# An antibody Fv against an HSF-type DNA-binding domain

The target was an HSF-type DNA-binding domain-containing protein from Brassicaceae.

Target sequence: MALNFPKGVSVFHMRIYKVVEDPSSDSVISWGKDNNSFVIWNLEEFTRRDIVGDFDCSRFSEFRSELRYYGFKRIKKGSGELEYGNEDFVRGQPERLKTMMIKAWRKNKAKFKARKAAEELQRLQI

Starting Fv: VH: QVQLKESGPGLVAPSQSLSITCTVSGFSLTDYSVNWIRQPPGKGLEWLGMILRIGKKNYNSALKSRLSITKDNSKSQVFLKMNSLQTDDTARYYCARSGKRFFGPNAIAYWGQGTLVTVSA VL: DIQMTQTTSSLSASLGDRVTISCRASHDILGLLNWYQQKPDGTLKLLIYYLDDLQSGVPSRFSGSGSGTDYSLTISNLEQEDVATYFCQQTSGEEWTFGGGTKLEIK

Backbone model:
């Protein structure tokens, strides 16, 4: 089935979905078994292919931070796999990316406002 | 402390190329993206494109065939080149810094003063 | 690409008025919209970041609102220093676009 992304979905969310869905990258990165996550199977090859460069990152640690900002959570299953997911990041349901994005923007906006309020209080010499 | 300054040719003949240099200070080009924006006299703002932290570029698609944005991180310089100038390319050209993230919430918070480029025979 | 429309190109109001400047996007931009002020001398500054977050030093009489495709900048208690042209701008797509601007004048 052809990928139809909802209008207004961020470029980041569309690209990560496309990279995970692309069968040519399955040995390096693909969907997790629950269809609401992705797994990086080969970090060395992921880095060598410079996939993080498609996300304006120069190294994996930056990419990890960006994943968190855009709503992904690390999933720890005890096996040590690099797995990241979100309840709205679902194989075959790209329309849910809009919901994922809205939740991430709302959370990040609240954090930004709280940080600015704390900085202003400190600037007022209290 | 964050500063951007454009240096351009002032007057350019039609059909020739424009080259403008943006010299930045107070931040590293490896940490922030730089945008080019122009404003024809008496008209609105037109976003031309940007160069991202790692050197990838996004361009205004209507102008993409004529535009090239490059940078030299070690010299703290960003370059705009535009080919095949016509009189309607007369504008004030700005370089301006946006935030670290290209995707999603971002804004152009730091502007250069702009440099006027007049395209006239 | 995403087109941004400010249908009112100029607007006159009296000191103390409440003024609303409209901006419409061709696609849902999910609040990824900024407002810029250009003073008559040409000086540009970021006024509002990400829908409704005022930049440092911006008076609280400025506010942003909207959702989907429809957005507004509101200036309450208009002052002489607010004479300027106001531009909206979206950052939702790979190409960033400005609205055409709304010039605000005092009667």
């Amino acid at each position: 089935m052809a990928l139809n992304f909802p209008k207004g979905v961020s470029v980041f969310h569309m690209r990560i979905y496309k990279v995970v869905e692309d069968p040519s990258s399955d040995s390096v990165i693909s969907w997790g078994k629950d269809n609401n996550s992705f797994v990086i199977w080969n970090l060395e090859e992921f880095t060598r292919r410079d996939i993080v460069g498609d996300f304006d990152c120069s190294r994996f640690s930056e990419f990890r931070s960006e994943l968190r900002y855009y709503g992904f959570k690390r999933i720890k299953k005890g096996s040590g796999e690099l797995e990241y997911g979100n309840e709205d990041f679902v194989r075959g349901q790209p329309e849910r990316l809009k919901t994922m994005m809205i939740k991430a923007w709302r959370k990040n906006k609240a954090k930004f406002k709280a940080r600015k309020a704390a900085e202003e209080l400190q600037r007022l010499q209290i | 402390q964050v500063q951007l300054k454009e240096s351009g040719p002032g007057l350019v003949a039609p059909s020739q190329s424009l080259s403008i240099t943006c010299t930045v200070s107070g931040f590293s080009l490896t940490d922030y993206s730089v945008n080019w924006i122009r404003q024809p006299p008496g008209k609105g703002l037109e976003w031309l494109g940007m160069i991202l932290r790692i050197g990838k570029k996004n361009y205004n698609s209507a102008l993409k065939s004529r535009l090239s944005i490059t940078k030299d991180n070690s010299k703290s310089q960003v370059f705009l080149k535009m080919n095949s100038l016509q009189t309607d390319d007369t504008a004030r050209y700005y370089c301006a810094r946006s935030g670290k993230r290209f995707f999603g919430p971002n804004a152009i918070a730091y502007w250069g003063q702009g440099t006027l480029v007049t395209v006239s025979a | 690409d995403i087109q941004m429309t400010q249908t009112t190109s100029s607007l006159s109001a009296s000191l103390g008025d409440r003024v609303t400047i409209s901006c419409r996007a061709s696609h849902d931009i999910l609040g990824l919209l900024n407002w810029y002020q250009q003073k008559p001398d040409g000086t540009l500054k970021l006024l509002i970041y990400y829908l409704d977050d005022l930049q440092s030093g911006v008076p609280s009489r400025f506010s942003g609102s909207g959702s989907g495709t429809d957005y507004s900048l509101t200036i309450s208690n208009l002052e002489q220093e607010d004479v300027a042209t106001y531009f909206c701008q979206q950052t939702s797509g790979e190409e960033w676009t400005f609205g055409g601007g709304t010039k605000l004048e005092i009667k």

Binder residues are marked HC (heavy chain) or LC (light chain), and unmarked residues belong to the target. Numbering runs sequentially along each chain. All structures and outcomes here were computed, not measured.

## The site

In the starting model, the heavy chain met an acidic patch at D54, D56, E62 and E66, and its CDR-H3 loop reached Y69, Y70 and the surface around V11. The light chain lay along a helix where nonpolar M101, I102, W105 and F112 sat among basic K98, K109 and K113. This design was the first incumbent, the best so far, and each variant was built on the incumbent and compared with it.

## HC S33->G and HC R101->K

This variant was predicted to roughly match the incumbent and was set aside. HC position 33, in CDR-H1, had no stable contact before or after. In CDR-H3, lysine preserved the arginine's salt bridge to E66 but rested against E66 instead of Y69, which HC P105 now touched. Either cation seemed able to serve the glutamate.

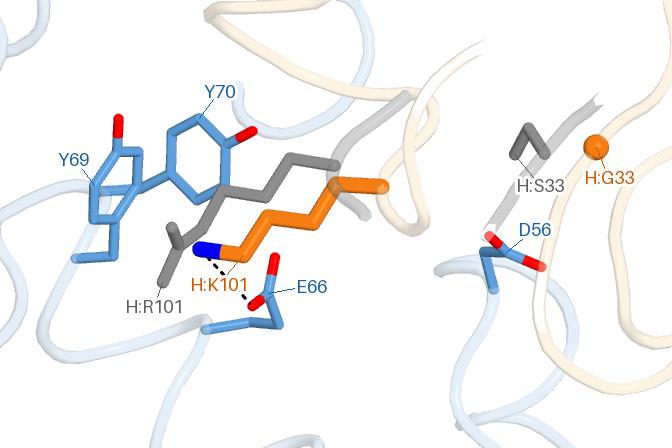
HC R101->K and HC S33->G with target D56, E66, Y69 and Y70; old side chains are gray, new ones orange and target residues blue. Each close-up shows one of several predicted models, with close polar atoms joined by dashes; the text follows the consensus of the predictions, so the two can differ.

## HC P105->R and LC D53->K

With the incumbent as the baseline, these edits sharply lowered predicted affinity. HC P105 in CDR-H3 had lain against W105, while LC D53 in CDR-L2 had paired with K109 and K113 and touched F112. The variant could not be placed reliably. Charge repulsion near the basic helix and loss of the rigid proline were both plausible causes.

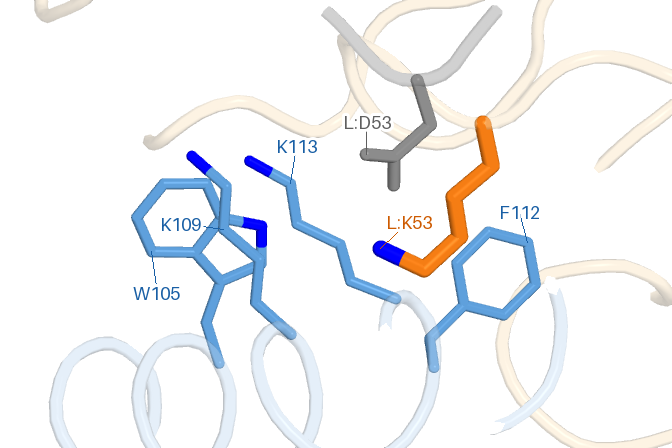
LC D53->K with target W105, K109, F112 and K113.

## HC R53->T and LC Y50->R

The prediction for this pair was strongly unfavorable. HC R53 in CDR-H2 had formed salt bridges to D56 and E62, and LC Y50 in CDR-L2 had leaned on W105 and K109. No dependable pose emerged. The edits withdrew a cation from the acidic patch and added one beside the basic helix, and either could have hurt.

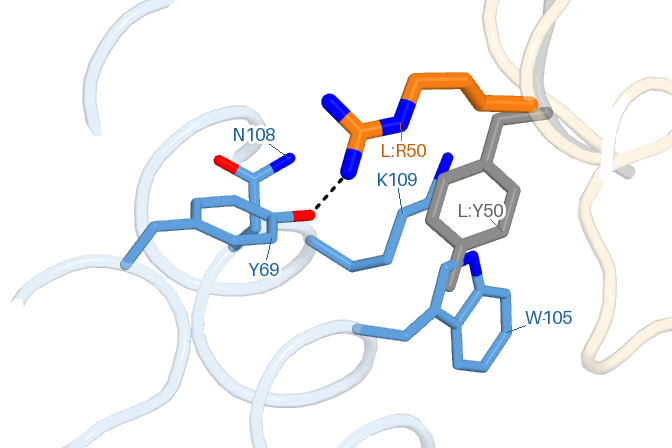
LC Y50->R with target Y69, W105, N108 and K109.

## HC R53->K

For predicted binding, this edit was beneficial, and the variant became the incumbent. Lysine kept the packing against D56 and the salt bridge to E62, but gave up arginine's salt bridge to D56 and its hydrogen bond to that residue's backbone. The contacts alone did not explain the gain; perhaps the smaller charged group fitted more easily.

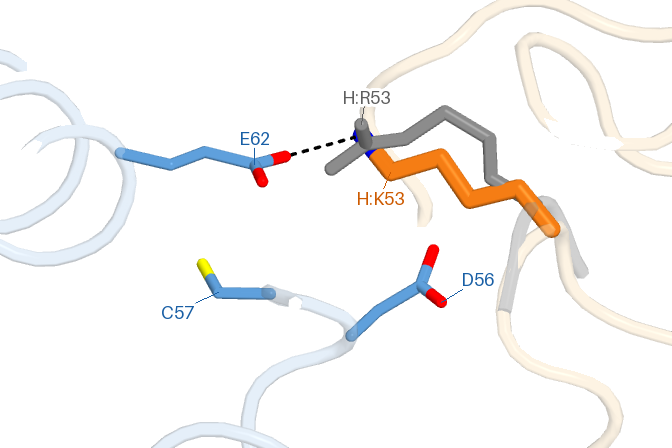
HC R53->K with target D56, C57 and E62.

## LC D52->S and LC D53->E

Under these CDR-L2 edits, predicted affinity hardly moved, and neither was kept. Serine replaced salt bridges to K109 and K113 with a hydrogen bond to K109. Glutamate lay against F112 and K113 without the aspartate's bridge to K109. New packing elsewhere, including LC Y49 on F112, may have offset the lost charge pairs.

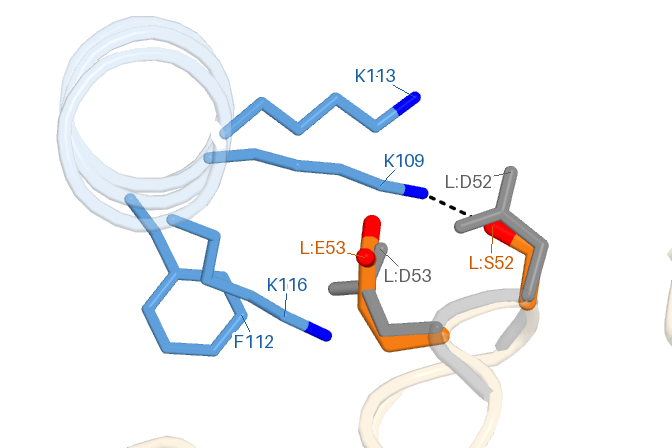
LC D53->E and LC D52->S with target K109, F112, K113 and K116.

## HC K53->R and LC L32->N

This variant was predicted to underperform the incumbent. The restored arginine still paired with E62, but had already been the poorer choice when compared alone. In CDR-L1, asparagine lost the leucine's contact with W105. A polar amide covers an indole ring less well than leucine does, which may have added to the cost.

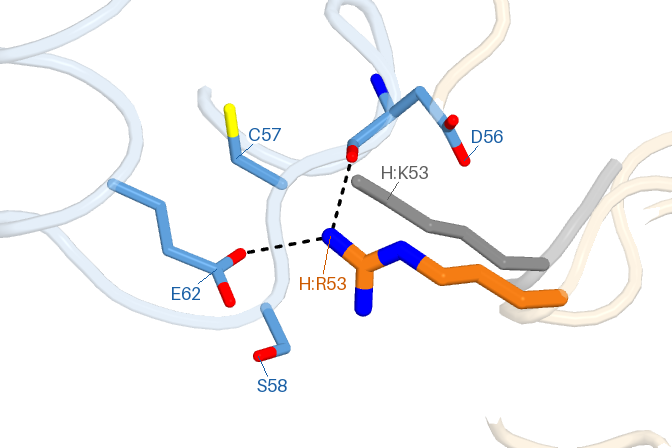
HC K53->R with target D56, C57, S58 and E62.

## HC F102->L

This CDR-H3 edit kept predicted affinity near the incumbent's baseline and was not adopted. Phenylalanine had only grazed D56, whereas leucine packed against it. A hydrocarbon beside a charged residue probably offered little reward.

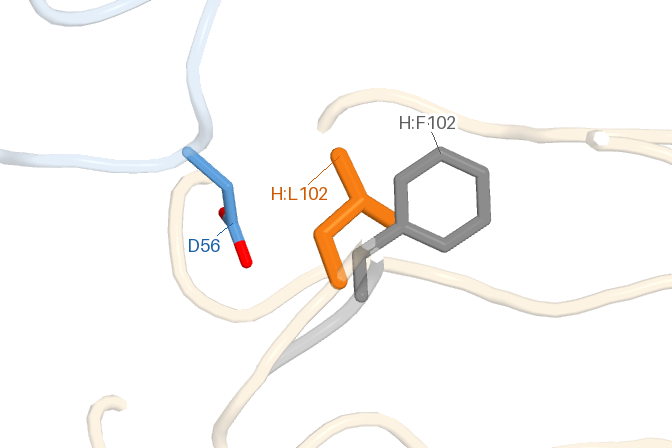
HC F102->L with target D56.

## HC P105->V

The computed effect was strongly unfavorable. Proline had rested on W105, but valine found no lasting contact and the pose shifted. HC K56 lost its salt bridge to D54 and ended up near the like-charged R15. Because proline restricts the backbone, it may have held CDR-H3 in a shape that supported the wider interface.

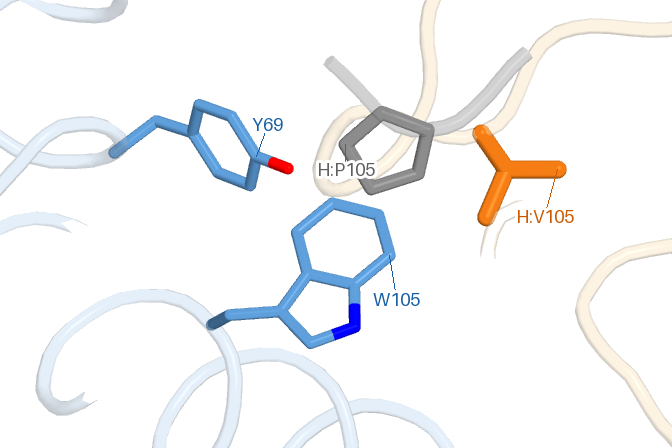
HC P105->V with target Y69 and W105.

## HC R101->K and LC L30->S

For modelled binding, the pair was beneficial, and both edits were carried forward. HC K101 retained the E66 salt bridge and Y69 contact, without arginine's packing on E66 and Y70. In CDR-L1, leucine had pressed against K98, M101 and I102, while serine only brushed the surface. HC K53 gained a hydrogen bond to the D56 backbone, and HC P105 reached Y69.

The same lysine edit had changed little alongside HC S33->G, hinting that reduced bulk at LC position 30 let the Fv settle. Neither edit was tested alone, however.

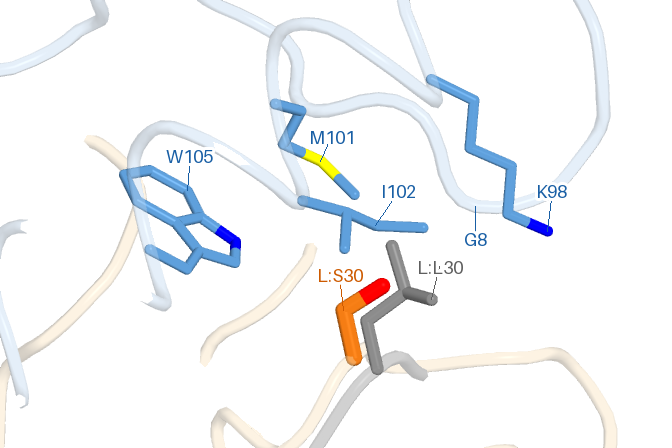
LC L30->S with target G8, K98, M101, I102 and W105.

## LC D28->Y and LC D53->E

Under these edits, predicted affinity moved steeply downward. Tyrosine in CDR-L1 turned a salt bridge with K98 into simple packing. Glutamate kept the bridge to K109 and added others to K113 and K116, yet HC K101 lost Y69 and HC P105 lost W105. Since the glutamate had been tolerated in another pairing, suspicion fell on losing LC D28, though that edit was not isolated.

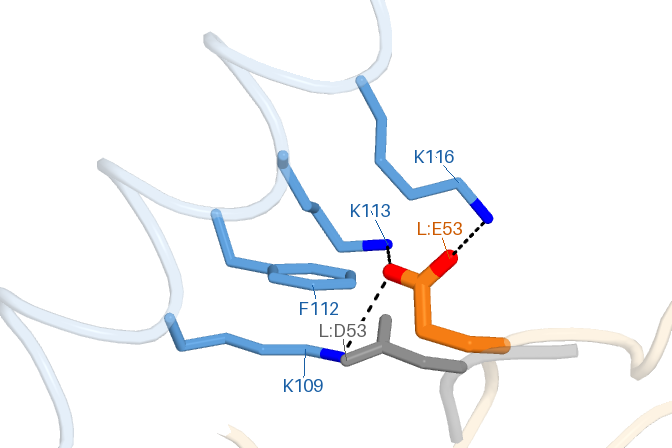
LC D53->E with target K109, F112, K113 and K116.

## HC K53->R and HC F103->N

This variant was predicted to fall far short of the incumbent, and its pose was uncertain. HC K53 had engaged D56 and E62, while HC F103 in CDR-H3 had nestled against V11, F12 and R15. A small polar residue probably served that largely nonpolar contact poorly, compounding the return to arginine.

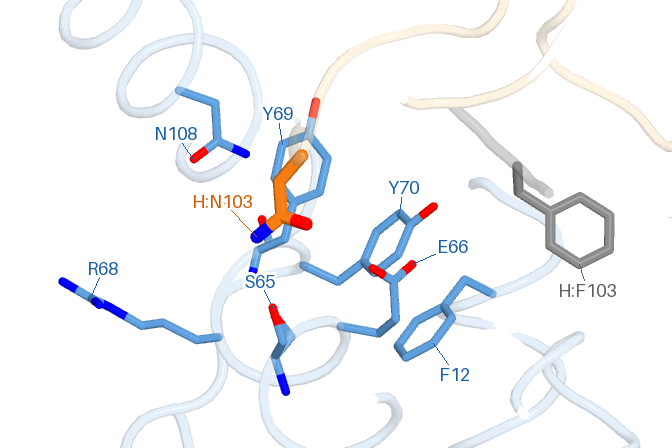
HC F103->N, with the variant laid onto the earlier design's pose, and target residues including F12, E66, Y69 and Y70.

## HC F103->L and LC G31->F

Relative to the incumbent, these edits raised predicted affinity, and both were kept. In CDR-L1, glycine had made no stable contact, whereas phenylalanine covered M101, I102 and W105. The pose shifted, and HC L103 lay against S65, E66 and Y69, away from its predecessor's site at V11. LC L51 also reached W105, while HC K101 lost its E66 salt bridge. Burying the helix's nonpolar face was a plausible source of the gain, but the edits' contributions could not be separated.

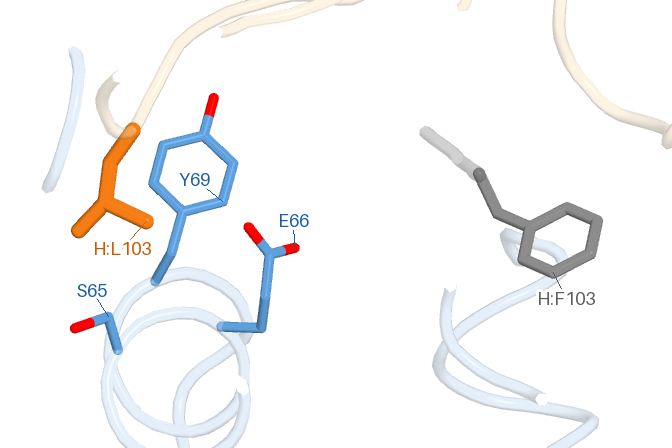
HC F103->L, with the old binder laid onto the new pose, and target S65, E66 and Y69.

## LC Y50->L

The prediction for this edit was unfavorable. Both side chains touched W105, and LC S30 even gained a hydrogen bond to the G8 backbone, so the contacts gave no clear explanation. A flat aromatic ring may have matched the tryptophan better than a branched chain.

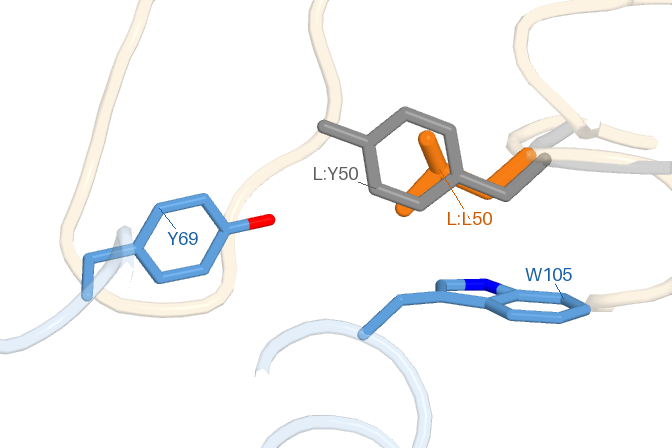
LC Y50->L with target Y69 and W105.

## LC F31->K

For predicted binding, this edit was highly detrimental. Lysine still reached W105 but abandoned M101 and I102, and LC D28 lost contact with K7. This single edit supported the value of the phenylalanine: its replacement probably uncovered nonpolar surface while bringing positive charge to an already basic helix.

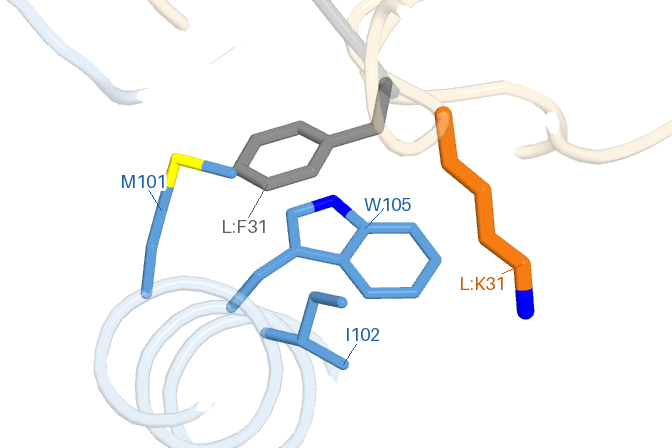
LC F31->K with target M101, I102 and W105.

## HC L52->Y and HC G104->S

Under these edits, predicted affinity moved upward, and the variant became the incumbent. Tyrosine in CDR-H2 lay against D56, as leucine had. In CDR-H3, glycine had skimmed Y69, and serine made no persistent contact. The gains appeared at HC K101, which hydrogen-bonded to the D56 backbone, paired with E62 and packed against E66. Meanwhile HC L103 left Y69, and LC D28 left K7 and G8. The benefit may have come indirectly, through loop rearrangement by either edit.

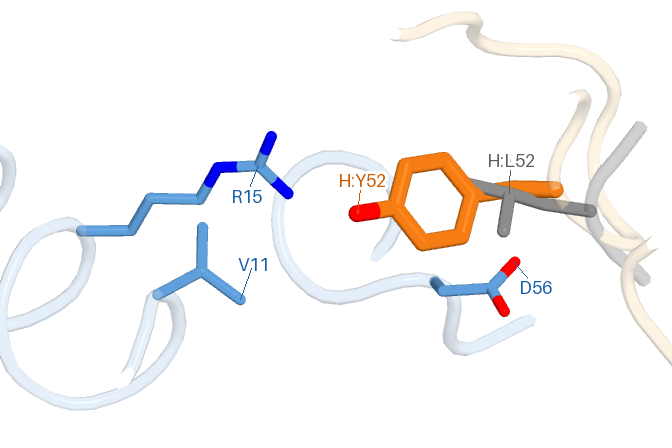
HC L52->Y with target V11, R15 and D56.

## The resulting design

That variant was the best overall, with predicted binding far better than at the start. It carried HC L52->Y, HC R53->K, HC R101->K, HC F103->L, HC G104->S, LC L30->S and LC G31->F. In its confidently modelled interface, HC F102 lay against S65, E66 and Y69, and HC L103 against F112.

Final Fv: VH: QVQLKESGPGLVAPSQSLSITCTVSGFSLTDYSVNWIRQPPGKGLEWLGMIYKIGKKNYNSALKSRLSITKDNSKSQVFLKMNSLQTDDTARYYCARSGKKFLSPNAIAYWGQGTLVTVSA VL: DIQMTQTTSSLSASLGDRVTISCRASHDISFLLNWYQQKPDGTLKLLIYYLDDLQSGVPSRFSGSGSGTDYSLTISNLEQEDVATYFCQQTSGEEWTFGGGTKLEIK

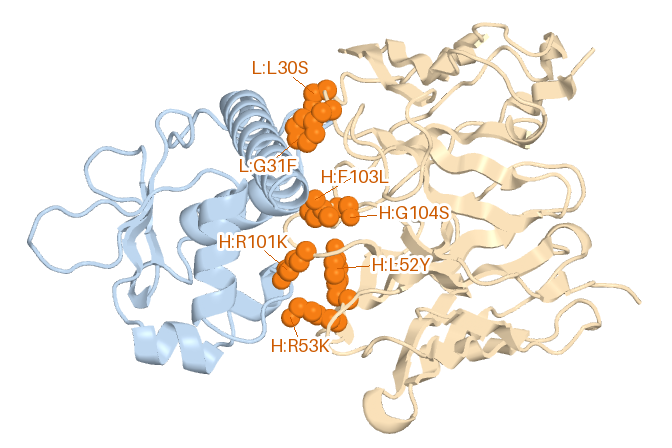
The whole final complex, with the target pale blue, the binder pale orange and side chains that differ from the start as orange spheres.

## What the target wanted

At the acidic patch, the predictions favored cations: lysine over arginine at HC position 53, with HC K101 serving E62 and E66 and HC K56 serving D54. On the nonpolar face of M101, I102 and W105, they favored aromatic rings at LC positions 31 and 50. Acidic residues met the surrounding positive charges, LC D28 at K98, LC D52 and LC D53 at K109, and LC E94 at R15, although the CDR-L2 pair tolerated some change. LC S30, HC Y52, HC L103 and HC S104 were favored only as members of paired edits.

The predictions argued against replacing HC P105, and against variants that put new cations along the basic helix, exchanged nonpolar contacts at HC position 103 or LC position 32 for asparagine, or gave up the charge of LC D28.